# Heavy-Chain and Light-Chain Swaps in an Antibody Fv Against an NHLP Leader Peptide Family Protein

The target is an NHLP leader peptide family natural product from Paenibacillus, shown here in a sequence that may be one domain of it.

Target sequence: MSSDLSVKEQIISKALEDDIFKKELMANPKAAMRKSFGIEFPENIKVDVLGETTRKFYLLIPPKPSVMKANEPKLGAMWQ

Starting antibody Fv, numbered sequentially along each chain: VH: EVQLVESGGGLVQPGGSLRLSCAASGFTYDDSAMHWVRQAPGKGLEWVAYILEVFDLIYYADSVKGRFTISADTSKNTAYLQMNSLRAEDTAVYYCARHTYRYDSSGGTTSYIGYWGQGTLVTVSS VL: DIQMTQSPSSLSASVGDRVTITCRASQSVGNFLAWYQQKPGKAPKLLIYSASTLQSGVPSRFSGSRSGTDFTLTISSLQPEDFATYYCQQSFSSRYTFGQGTKVEIK

Computed backbone of the complex, before any changes:
Amino acid sequence: MSSDLSVKEQIISKALEDDIFKKELMANPKAAMRKSFGIEFPENIKVDVLGETTRKFYLLIPPKPSVMKANEPKLGAMWQ
Amino acid sequence: EVQLVESGGGLVQPGGSLRLSCAASGFTYDDSAMHWVRQAPGKGLEWVAYILEVFDLIYYADSVKGRFTISADTSKNTAYLQMNSLRAEDTAVYYCARHTYRYDSSGGTTSYIGYWGQGTLVTVSS
Amino acid sequence: DIQMTQSPSSLSASVGDRVTITCRASQSVGNFLAWYQQKPGKAPKLLIYSASTLQSGVPSRFSGSRSGTDFTLTISSLQPEDFATYYCQQSFSSRYTFGQGTKVEIK
């Protein structure tokens, strides 16, 4: 049966069940995702993996929806 | 059941533009990866483009880079292929396809194209 | 790009024959290799993923194996409905290349 879990949920599920993968993911997330899931990230994308504990929680604040327009690189005449 | 329906194909002159759509149903398009794959008449399958929106990953075949743009609207379960500067060699049936990433509790991880649409024909001719 | 080389380009066989199709990757793709069947006028259909795992609903006469960068699709006893073109595809690299295809014709 096809899984309804997202790509992120699949990665997290493996990390929760496979301690070797979890260690690899924490140390070098791009390499671990490439090796185990065949997901390749470009060099300019940074990936951090954060492990929560019963005493440490992360609140993630995404960019504002309109920030994508503001953060797009300007295209100069040389690019055209 | 999972269903992918392409639309937007047709006849276009060289140098023209066309936008293909791929509407998905039977699953929630969330951060699933989508492909466009084409097949020229009498020829084999040629991968064209890939998007995994959740990680902002987009890749193109060299033959279309700079001319084609893949995008997705997860709120509509729809992927798109904007084709500009079309050439006769772009004539093909264009399939959209769903990429599956799966981990199962037996320890297996997989990555494959699991579902294909029926295709839409693009003809680039004077 | 990782190139996927299939052989043979075509073959003819009789019902009941054992058929073997090979696919060679130009560099390691691990087990990120799938096999697809395509009948004329139809979209491709997944047969094998992860080099050797049979997709649900695919007859057990189909099997896949890997030796290094060499992959094999085997049909143990060819049936009339197996007339089709078969493609391998790697999913290790972000360029997701296909083999050139192997056309299987029934004598």

Every structure and every verdict on binding below was computed from a modelled interface, not measured in a laboratory.

1. The first candidate carried two heavy-chain swaps, Asp31Ala in CDR-H1 and Leu57Met in CDR-H2. Heavy-chain Asp31 had lain against target Ser6, its side chain hydrogen-bonded to the backbone of target Val7, while heavy-chain Leu57 had covered target Phe41 and Pro42. The candidate ranked worse than the starting design, which remained the incumbent. Ala31 made no steady contact, and Met57 now met target Ile39, Glu40 and Phe41 as the whole pose shifted. Alanine cannot form the hydrogen bond that aspartate made, which may have contributed, though the two swaps were not separated.

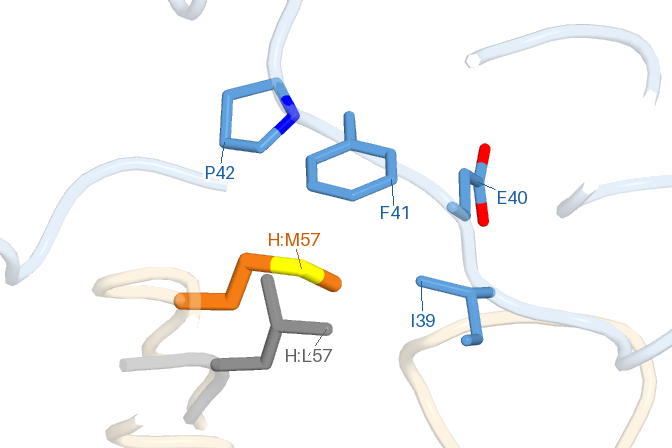
Heavy-chain Leu57Met near target Ile39, Glu40, Phe41 and Pro42, with the old side chain in gray, the new one in orange and the target's residues in blue. Here and below, any dashes link polar atoms that lie close in one sampled model; the text counts only contacts that most of the models share.

2. Next came heavy-chain Asp30Asn in CDR-H1, heavy-chain Gly107Tyr in CDR-H3 and light-chain Phe32Ala in CDR-L1. Asp30 and Gly107 had made only marginal contact, with target Ser6 and Lys14 respectively. Light-chain Phe32 had done far more, resting on target Lys35, Ser36, Phe37 and Gly38. Predicted affinity decreased greatly, and the incumbent stayed. The model could not place this candidate reliably, so its new contacts are unknown. A likely factor is the loss of the aromatic ring at light-chain 32, since alanine is too small to cover the same surface, but the other two swaps may have shared in the result.

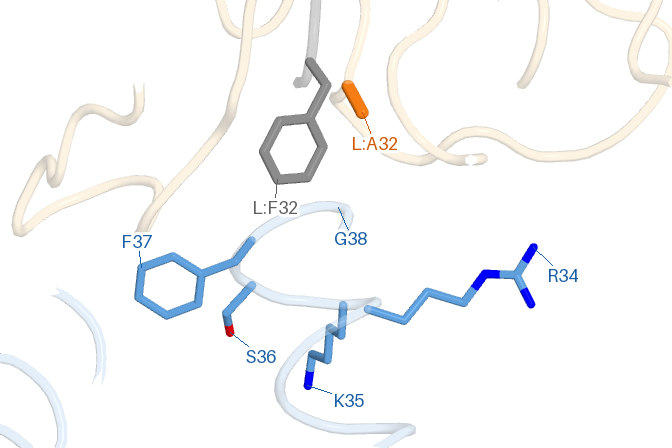
Light-chain Phe32Ala near target Arg34, Lys35, Ser36, Phe37 and Gly38.

3. This candidate combined heavy-chain Leu57Tyr with light-chain Phe32Trp and Ser94Arg, the last in CDR-L3. Leu57 covered target Phe41 and Pro42, and light-chain Phe32 covered the stretch from target Lys35 to Gly38. Light-chain Ser94 held target Glu40 through hydrogen bonds from both its backbone and its side chain. The set was far inferior by the score, and the incumbent was kept. Again no dependable placement emerged. All three side chains had grown, so crowding is a plausible cause, even though arginine's positive charge might have been expected to suit Glu40.

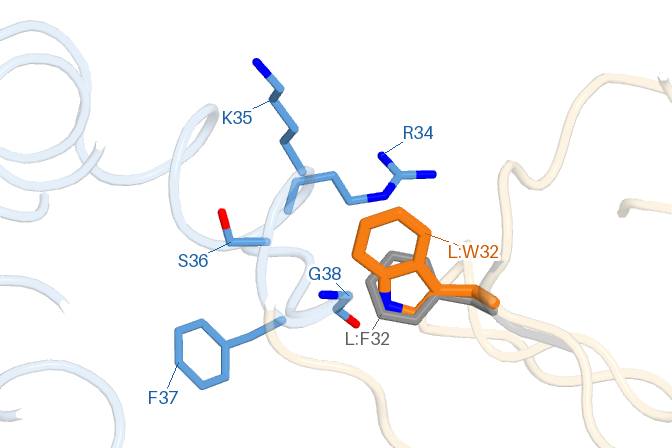
Light-chain Phe32Trp, laid onto the earlier design's pose, near target Arg34, Lys35, Ser36, Phe37 and Gly38.

4. Three heavy-chain swaps to serine followed: Asp31Ser in CDR-H1, with Thr109Ser and Thr110Ser in CDR-H3. Asp31 had the Ser6 and Val7 contacts described above. Thr109 lay against target Lys14 and Phe37, its side chain hydrogen-bonded to the backbone of target Ser36, and Thr110 had no steady contact. The candidate was predicted to bind more tightly and became the new incumbent, with all three serines carried forward. Ser31 now rested on target Asp4, Ser109 kept every contact of the threonine, and Ser110 only grazed target Phe37. Leu57 lost its contact with Pro42. Removing a negative charge close to Asp4 may have helped, but the trial does not show which serine mattered.

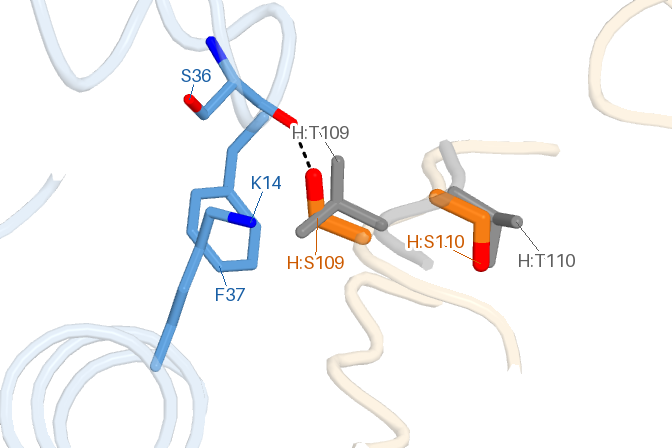
Heavy-chain Thr109Ser and Thr110Ser near target Lys14, Ser36 and Phe37.

5. On the new incumbent, heavy-chain Ser32Ile in CDR-H1 was joined by light-chain Phe92Leu and Ser93Gly in CDR-L3. Ser32 had only a slight contact with target Val7, and Ser93 had equally slight ones with target Arg34 and Glu40. Light-chain Phe92 lay squarely against Arg34. The candidate ranked far worse, leaving the incumbent in place. Its pose was too uncertain to read. Leucine lacks the flat aromatic face that phenylalanine can offer an arginine, which may be part of the explanation, while glycine could have loosened the loop.

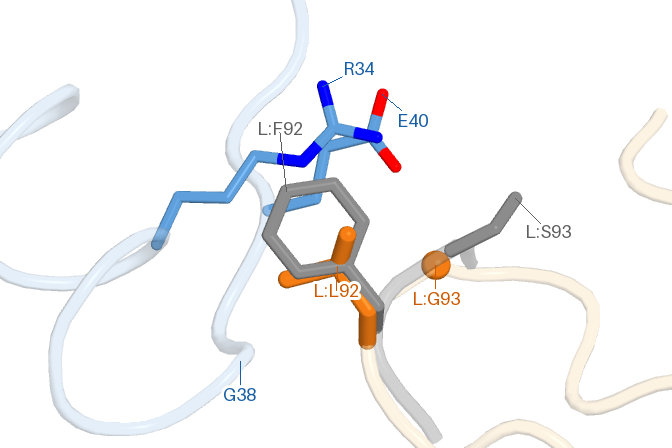
Light-chain Phe92Leu and Ser93Gly, laid onto the earlier design's pose, near target Arg34, Gly38 and Glu40.

6. Two heavy-chain swaps were paired here: Leu57Gln, and Ser109Thr, which restored the starting residue. Leu57 rested on target Phe41. Ser109 touched target Lys14 and Phe37 and hydrogen-bonded through its side chain to the backbone of Ser36. This candidate was expected to reduce affinity, and the incumbent held. Gln57 still reached Phe41, and Thr109 kept the serine's contacts while adding packing on Ser36. The pose shifted, however, and heavy-chain Ser111 lost its side-chain hydrogen bond to the backbone of target Phe37. Glutamine's polar amide probably suits the Phe41 ring less well than leucine does, but the threonine may also have counted.

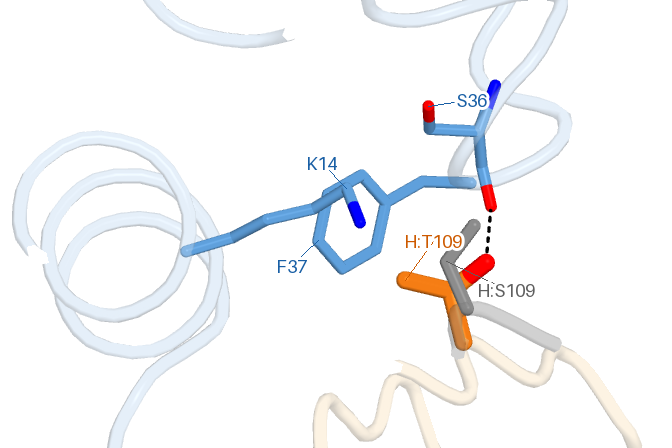
Heavy-chain Ser109Thr near target Lys14, Ser36 and Phe37.

7. The heavy-chain swaps Ser31Met and Tyr101Leu came together. Ser31 sat against target Asp4, and Tyr101, in CDR-H3, packed among target Val7, Phe37 and Ile39. Predicted affinity fell sharply, so neither swap was kept. Met31 found no steady partner. Leu101 held Val7 and Phe37 and gained target Gln10 and Ile11, but lost Ile39. Nearby, heavy-chain Phe55 gave up target Lys8 and Ile39, and Ser109 exchanged its hydrogen bond to the Ser36 backbone for one to Lys14. Leucine has no aromatic ring, and it may have filled this greasy site less well than tyrosine.

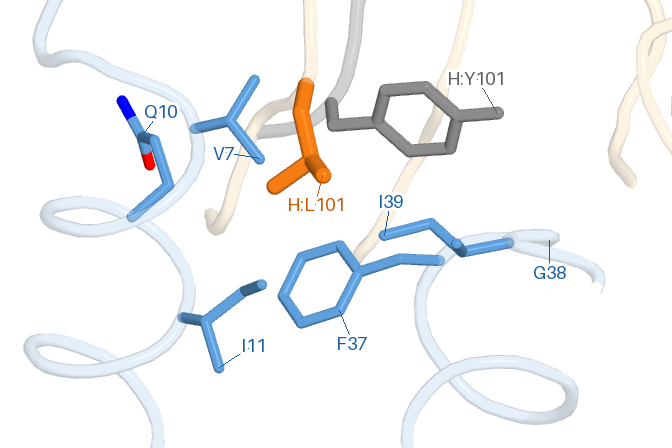
Heavy-chain Tyr101Leu near target Val7, Gln10, Ile11, Phe37, Gly38 and Ile39.

8. Heavy-chain Tyr59Asn in CDR-H2 was tried with light-chain Phe32Ser. The side chain of Tyr59 hydrogen-bonded to the backbone of target Glu40, and light-chain Phe32 again covered target Lys35 through Gly38. By the score the pair was far inferior, and the incumbent survived. The model gave no trustworthy arrangement for either new residue. Serine is small and polar where a large ring had been, a likely handicap beside Phe37, although the shorter Asn59 could have cost something too.

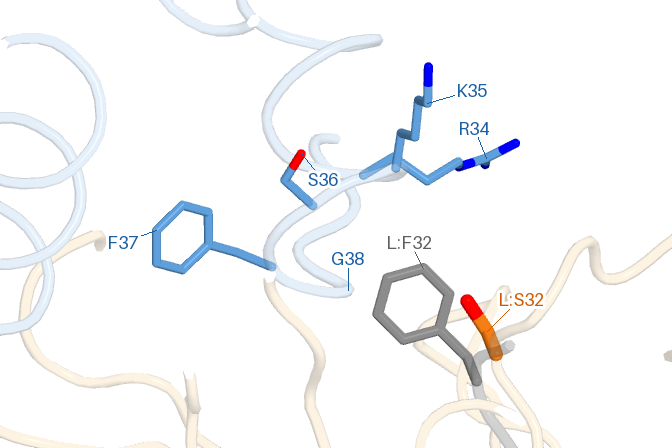
Light-chain Phe32Ser near target Arg34, Lys35, Ser36, Phe37 and Gly38.

9. Three heavy-chain loops changed at once, through Ser31Glu in CDR-H1, Val54Pro in CDR-H2 and Ser111Leu in CDR-H3. Ser31 rested on target Asp4, Val54 on target Val7, and the side chain of Ser111 hydrogen-bonded to the backbone of target Phe37. The candidate was predicted to bind much more weakly, and the incumbent was retained. The binder settled in a different pose, where Glu31 and Pro54 had no steady contacts and Leu111 only brushed target Lys14 and Ser36. Leucine cannot replace serine's side-chain hydrogen bond, one probable loss among several.

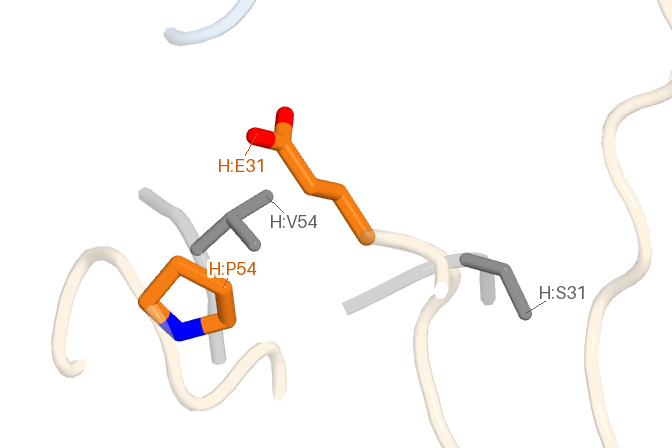
Heavy-chain Ser31Glu and Val54Pro, with the old binder laid onto the new pose and no target residue close enough to be drawn.

10. The heavy-chain swaps Leu52Phe, in CDR-H2, and Tyr101Glu, in CDR-H3, both fell near target Ile39. Leu52 packed on that residue, and Tyr101 touched it along with target Val7 and Phe37. The outcome was a much worse rank, and the incumbent went unchanged. No reliable pose was available to show where the new side chains went. Placing a negative charge among Val7, Phe37 and Ile39 is unfavorable chemistry and a reasonable suspect, though Phe52 cannot be cleared.

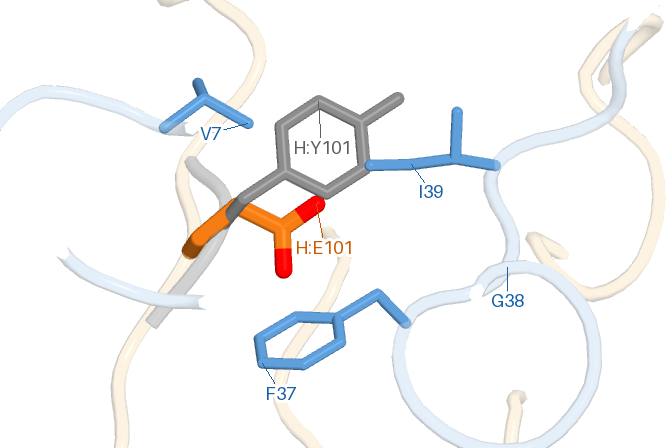
Heavy-chain Tyr101Glu, laid onto the earlier design's pose, near target Val7, Phe37, Gly38 and Ile39.

11. Heavy-chain Phe55Tyr and Ser111Val were combined with light-chain Phe92Gln. Phe55, at the tip of CDR-H2, packed against target Lys8, Ile11, Met33, Ile39 and Phe41. Ser111 supplied its side-chain hydrogen bond to the Phe37 backbone, and light-chain Phe92 lay on target Arg34. The set was expected to reduce affinity by a wide margin, and the incumbent remained. With no settled pose, the contacts cannot explain the drop. Valine could not have kept the serine's hydrogen bond, and glutamine has no ring to set against Arg34; either might have contributed, as might the hydroxyl added at position 55.

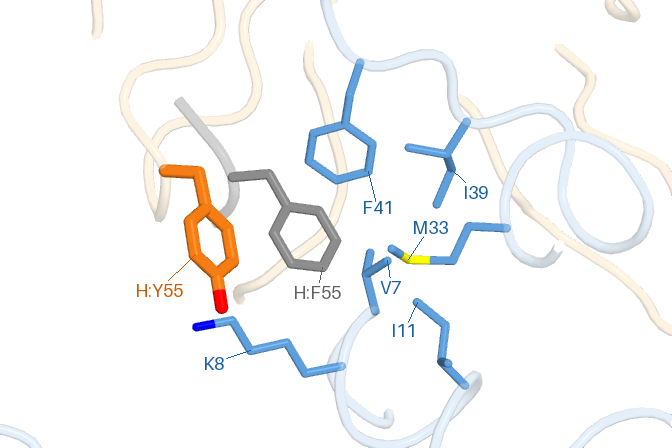
Heavy-chain Phe55Tyr, laid onto the earlier design's pose, near target Val7, Lys8, Ile11, Met33, Ile39 and Phe41.

12. Larger aromatic side chains entered at three places: heavy-chain Leu57Trp, heavy-chain Ser110Tyr and light-chain Ser94Tyr. Leu57 rested on target Phe41, Ser110 barely met target Phe37, and light-chain Ser94 hydrogen-bonded to target Glu40 through backbone and side chain alike. Predicted affinity decreased greatly, and the incumbent stood. The modelled placement was again unreliable. Added bulk is the simplest shared explanation, but the trial cannot say at which position it did harm.

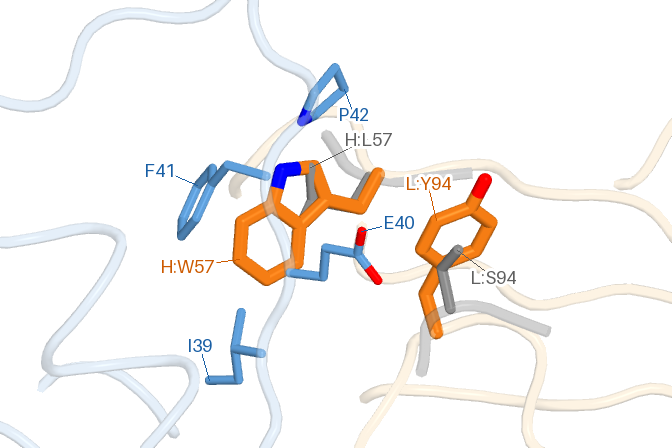
Heavy-chain Leu57Trp and light-chain Ser94Tyr, laid onto the earlier design's pose, near target Ile39, Glu40, Phe41 and Pro42.

13. Isoleucine replaced two heavy-chain residues, as Leu52Ile and Tyr103Ile. Leu52 packed on target Ile39. Tyr103, in CDR-H3, was far busier: it packed on target Ser13, Lys14, Glu17 and Phe37, its side chain hydrogen-bonded to Glu17, and its backbone hydrogen-bonded to Gln10. The candidate ranked far worse, and the incumbent was not displaced. Ile52 kept its contact with Ile39, whereas Ile103 retained only Ser13, Lys14 and Phe37. The backbones of heavy-chain Tyr101 and Gly107 gained hydrogen bonds to Gln10 and Lys14, evidently without making up the difference. Isoleucine's side chain cannot hydrogen-bond to Glu17, which probably explains part of the loss.

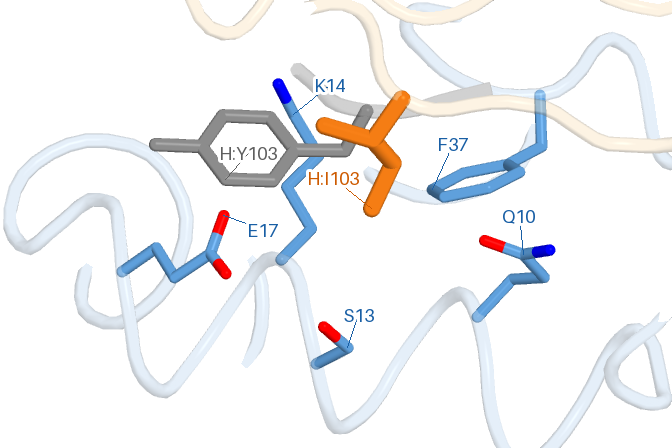
Heavy-chain Tyr103Ile near target Gln10, Ser13, Lys14, Glu17 and Phe37.

14. Another heavy-chain set joined Thr28Asn and Ser31Ile, both in CDR-H1, to Ser110Tyr in CDR-H3. The side chain of Thr28 hydrogen-bonded to the backbone of target Asp4, Ser31 packed on the same residue, and Ser110 scarcely touched Phe37. The result was far inferior by the score, and the incumbent carried on. Asn28 still lay against Asp4 but without the hydrogen bond, Ile31 had no steady contact, and Tyr110 just reached target Ser36. The pose shifted, and Phe55 lost Ile39. Greasy isoleucine is a poor match for charged Asp4, a possible factor that the other swaps obscure.

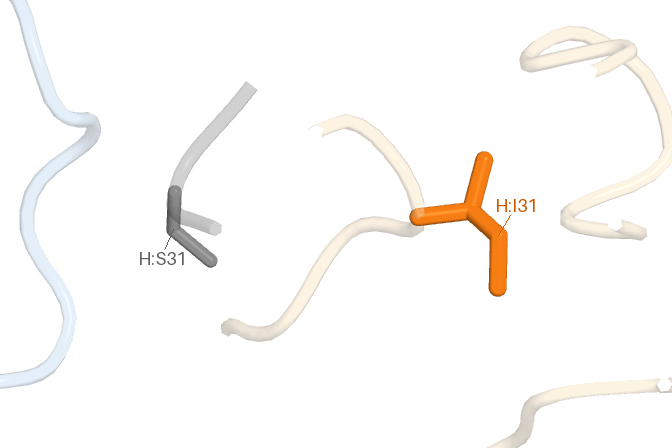
Heavy-chain Ser31Ile, with the old binder laid onto the new pose and no target residue close enough to be drawn.

15. Heavy-chain Thr28Ser was paired with heavy-chain Gly107Arg. Thr28 had its side-chain hydrogen bond to the Asp4 backbone, and Gly107 had no steady contact. This candidate was superior by the score and became the incumbent, so Ser28 and Arg107 were carried forward. Neither new residue made a steady contact with the target, and the hydrogen bond from position 28 was gone. The contacts therefore do not explain the predicted gain, nor do they show which swap produced it.

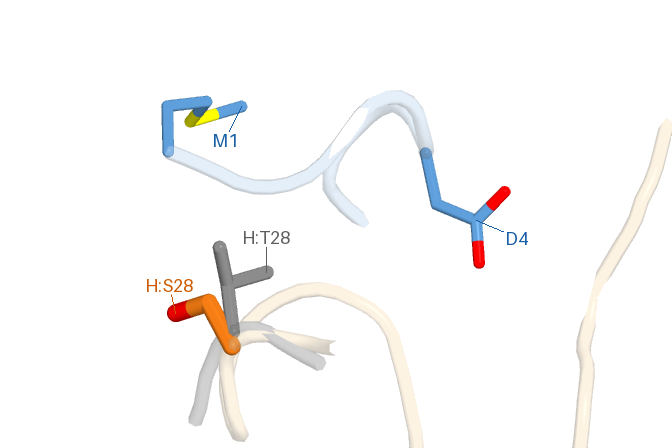
Heavy-chain Thr28Ser near target Met1 and Asp4.

16. Heavy-chain Phe55Trp was tested with light-chain Ser94Asn. Phe55 packed on target Lys8, Ile11, Met33 and Phe41, while light-chain Ser94 held Glu40 by its backbone and side chain. The candidate ranked level with the incumbent, which was therefore kept. Trp55 touched the same four residues. Asn94 preserved the backbone hydrogen bond, and its side chain now bonded to the backbone of Glu40. Heavy-chain Leu52 lost Ile39, and contacts with Ser6 and Val7 passed from Asp30 to Ser31. A second large aromatic ring and a second small polar residue appear to be workable substitutes here, at least together.

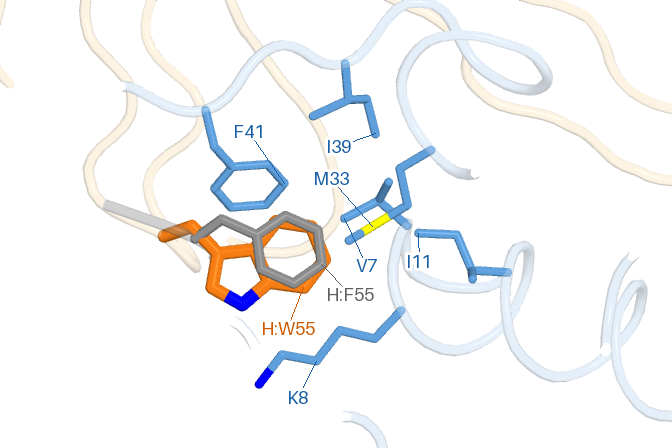
Heavy-chain Phe55Trp near target Val7, Lys8, Ile11, Met33, Ile39 and Phe41.

The overall best was the candidate from paragraph 15, which carried heavy-chain Ser28, Ser31, Arg107, Ser109 and Ser110. It ranked far better than the starting design, though its modelled interface earned only moderate confidence.

Best design: VH: EVQLVESGGGLVQPGGSLRLSCAASGFSYDSSAMHWVRQAPGKGLEWVAYILEVFDLIYYADSVKGRFTISADTSKNTAYLQMNSLRAEDTAVYYCARHTYRYDSSRGSSSYIGYWGQGTLVTVSS VL: DIQMTQSPSSLSASVGDRVTITCRASQSVGNFLAWYQQKPGKAPKLLIYSASTLQSGVPSRFSGSRSGTDFTLTISSLQPEDFATYYCQQSFSSRYTFGQGTKVEIK

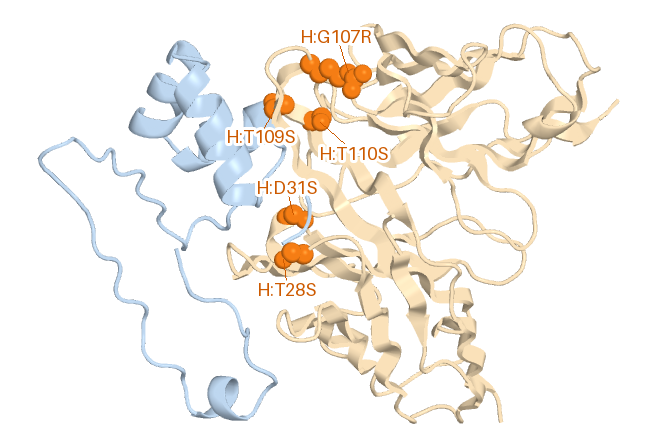
The whole final complex, with the target in pale blue, the binder in pale orange and the side chains that differ from the start as orange spheres.

## What this target wants from a binder

The predictions favor a greasy, aromatic core framed by precise polar contacts. In the heavy chain, Phe55 covered Lys8, Ile11, Met33 and Phe41; tryptophan appeared equivalent there, while tyrosine was tried only in a losing set. Tyr101 suited Val7, Phe37 and Ile39, and both leucine and glutamate accompanied large losses. Tyr103 was valuable for combining packing with a hydrogen bond to Glu17. Leucine was favored at 57, where methionine, glutamine, tyrosine and tryptophan all appeared in losing candidates.

In the light chain, the predictions favor phenylalanine at 32, over Lys35 to Gly38, and at 92, against Arg34. Position 94 called for a small polar residue facing Glu40: serine or asparagine, rather than arginine or tyrosine.

Around the edge, serine fitted heavy-chain 31, 109 and 110, and heavy-chain Ser111 was best left to bond with the Phe37 backbone. Heavy-chain Arg98 and Arg102 formed modelled salt bridges with Asp4 in the best design, so keeping positive charge there is sensible, though neither was tested. The things to avoid are bulk at heavy-chain 110, charge among the greasy residues, and small replacements for the large rings. Most swaps were tried in company, so these remain leanings of the model rather than proven rules.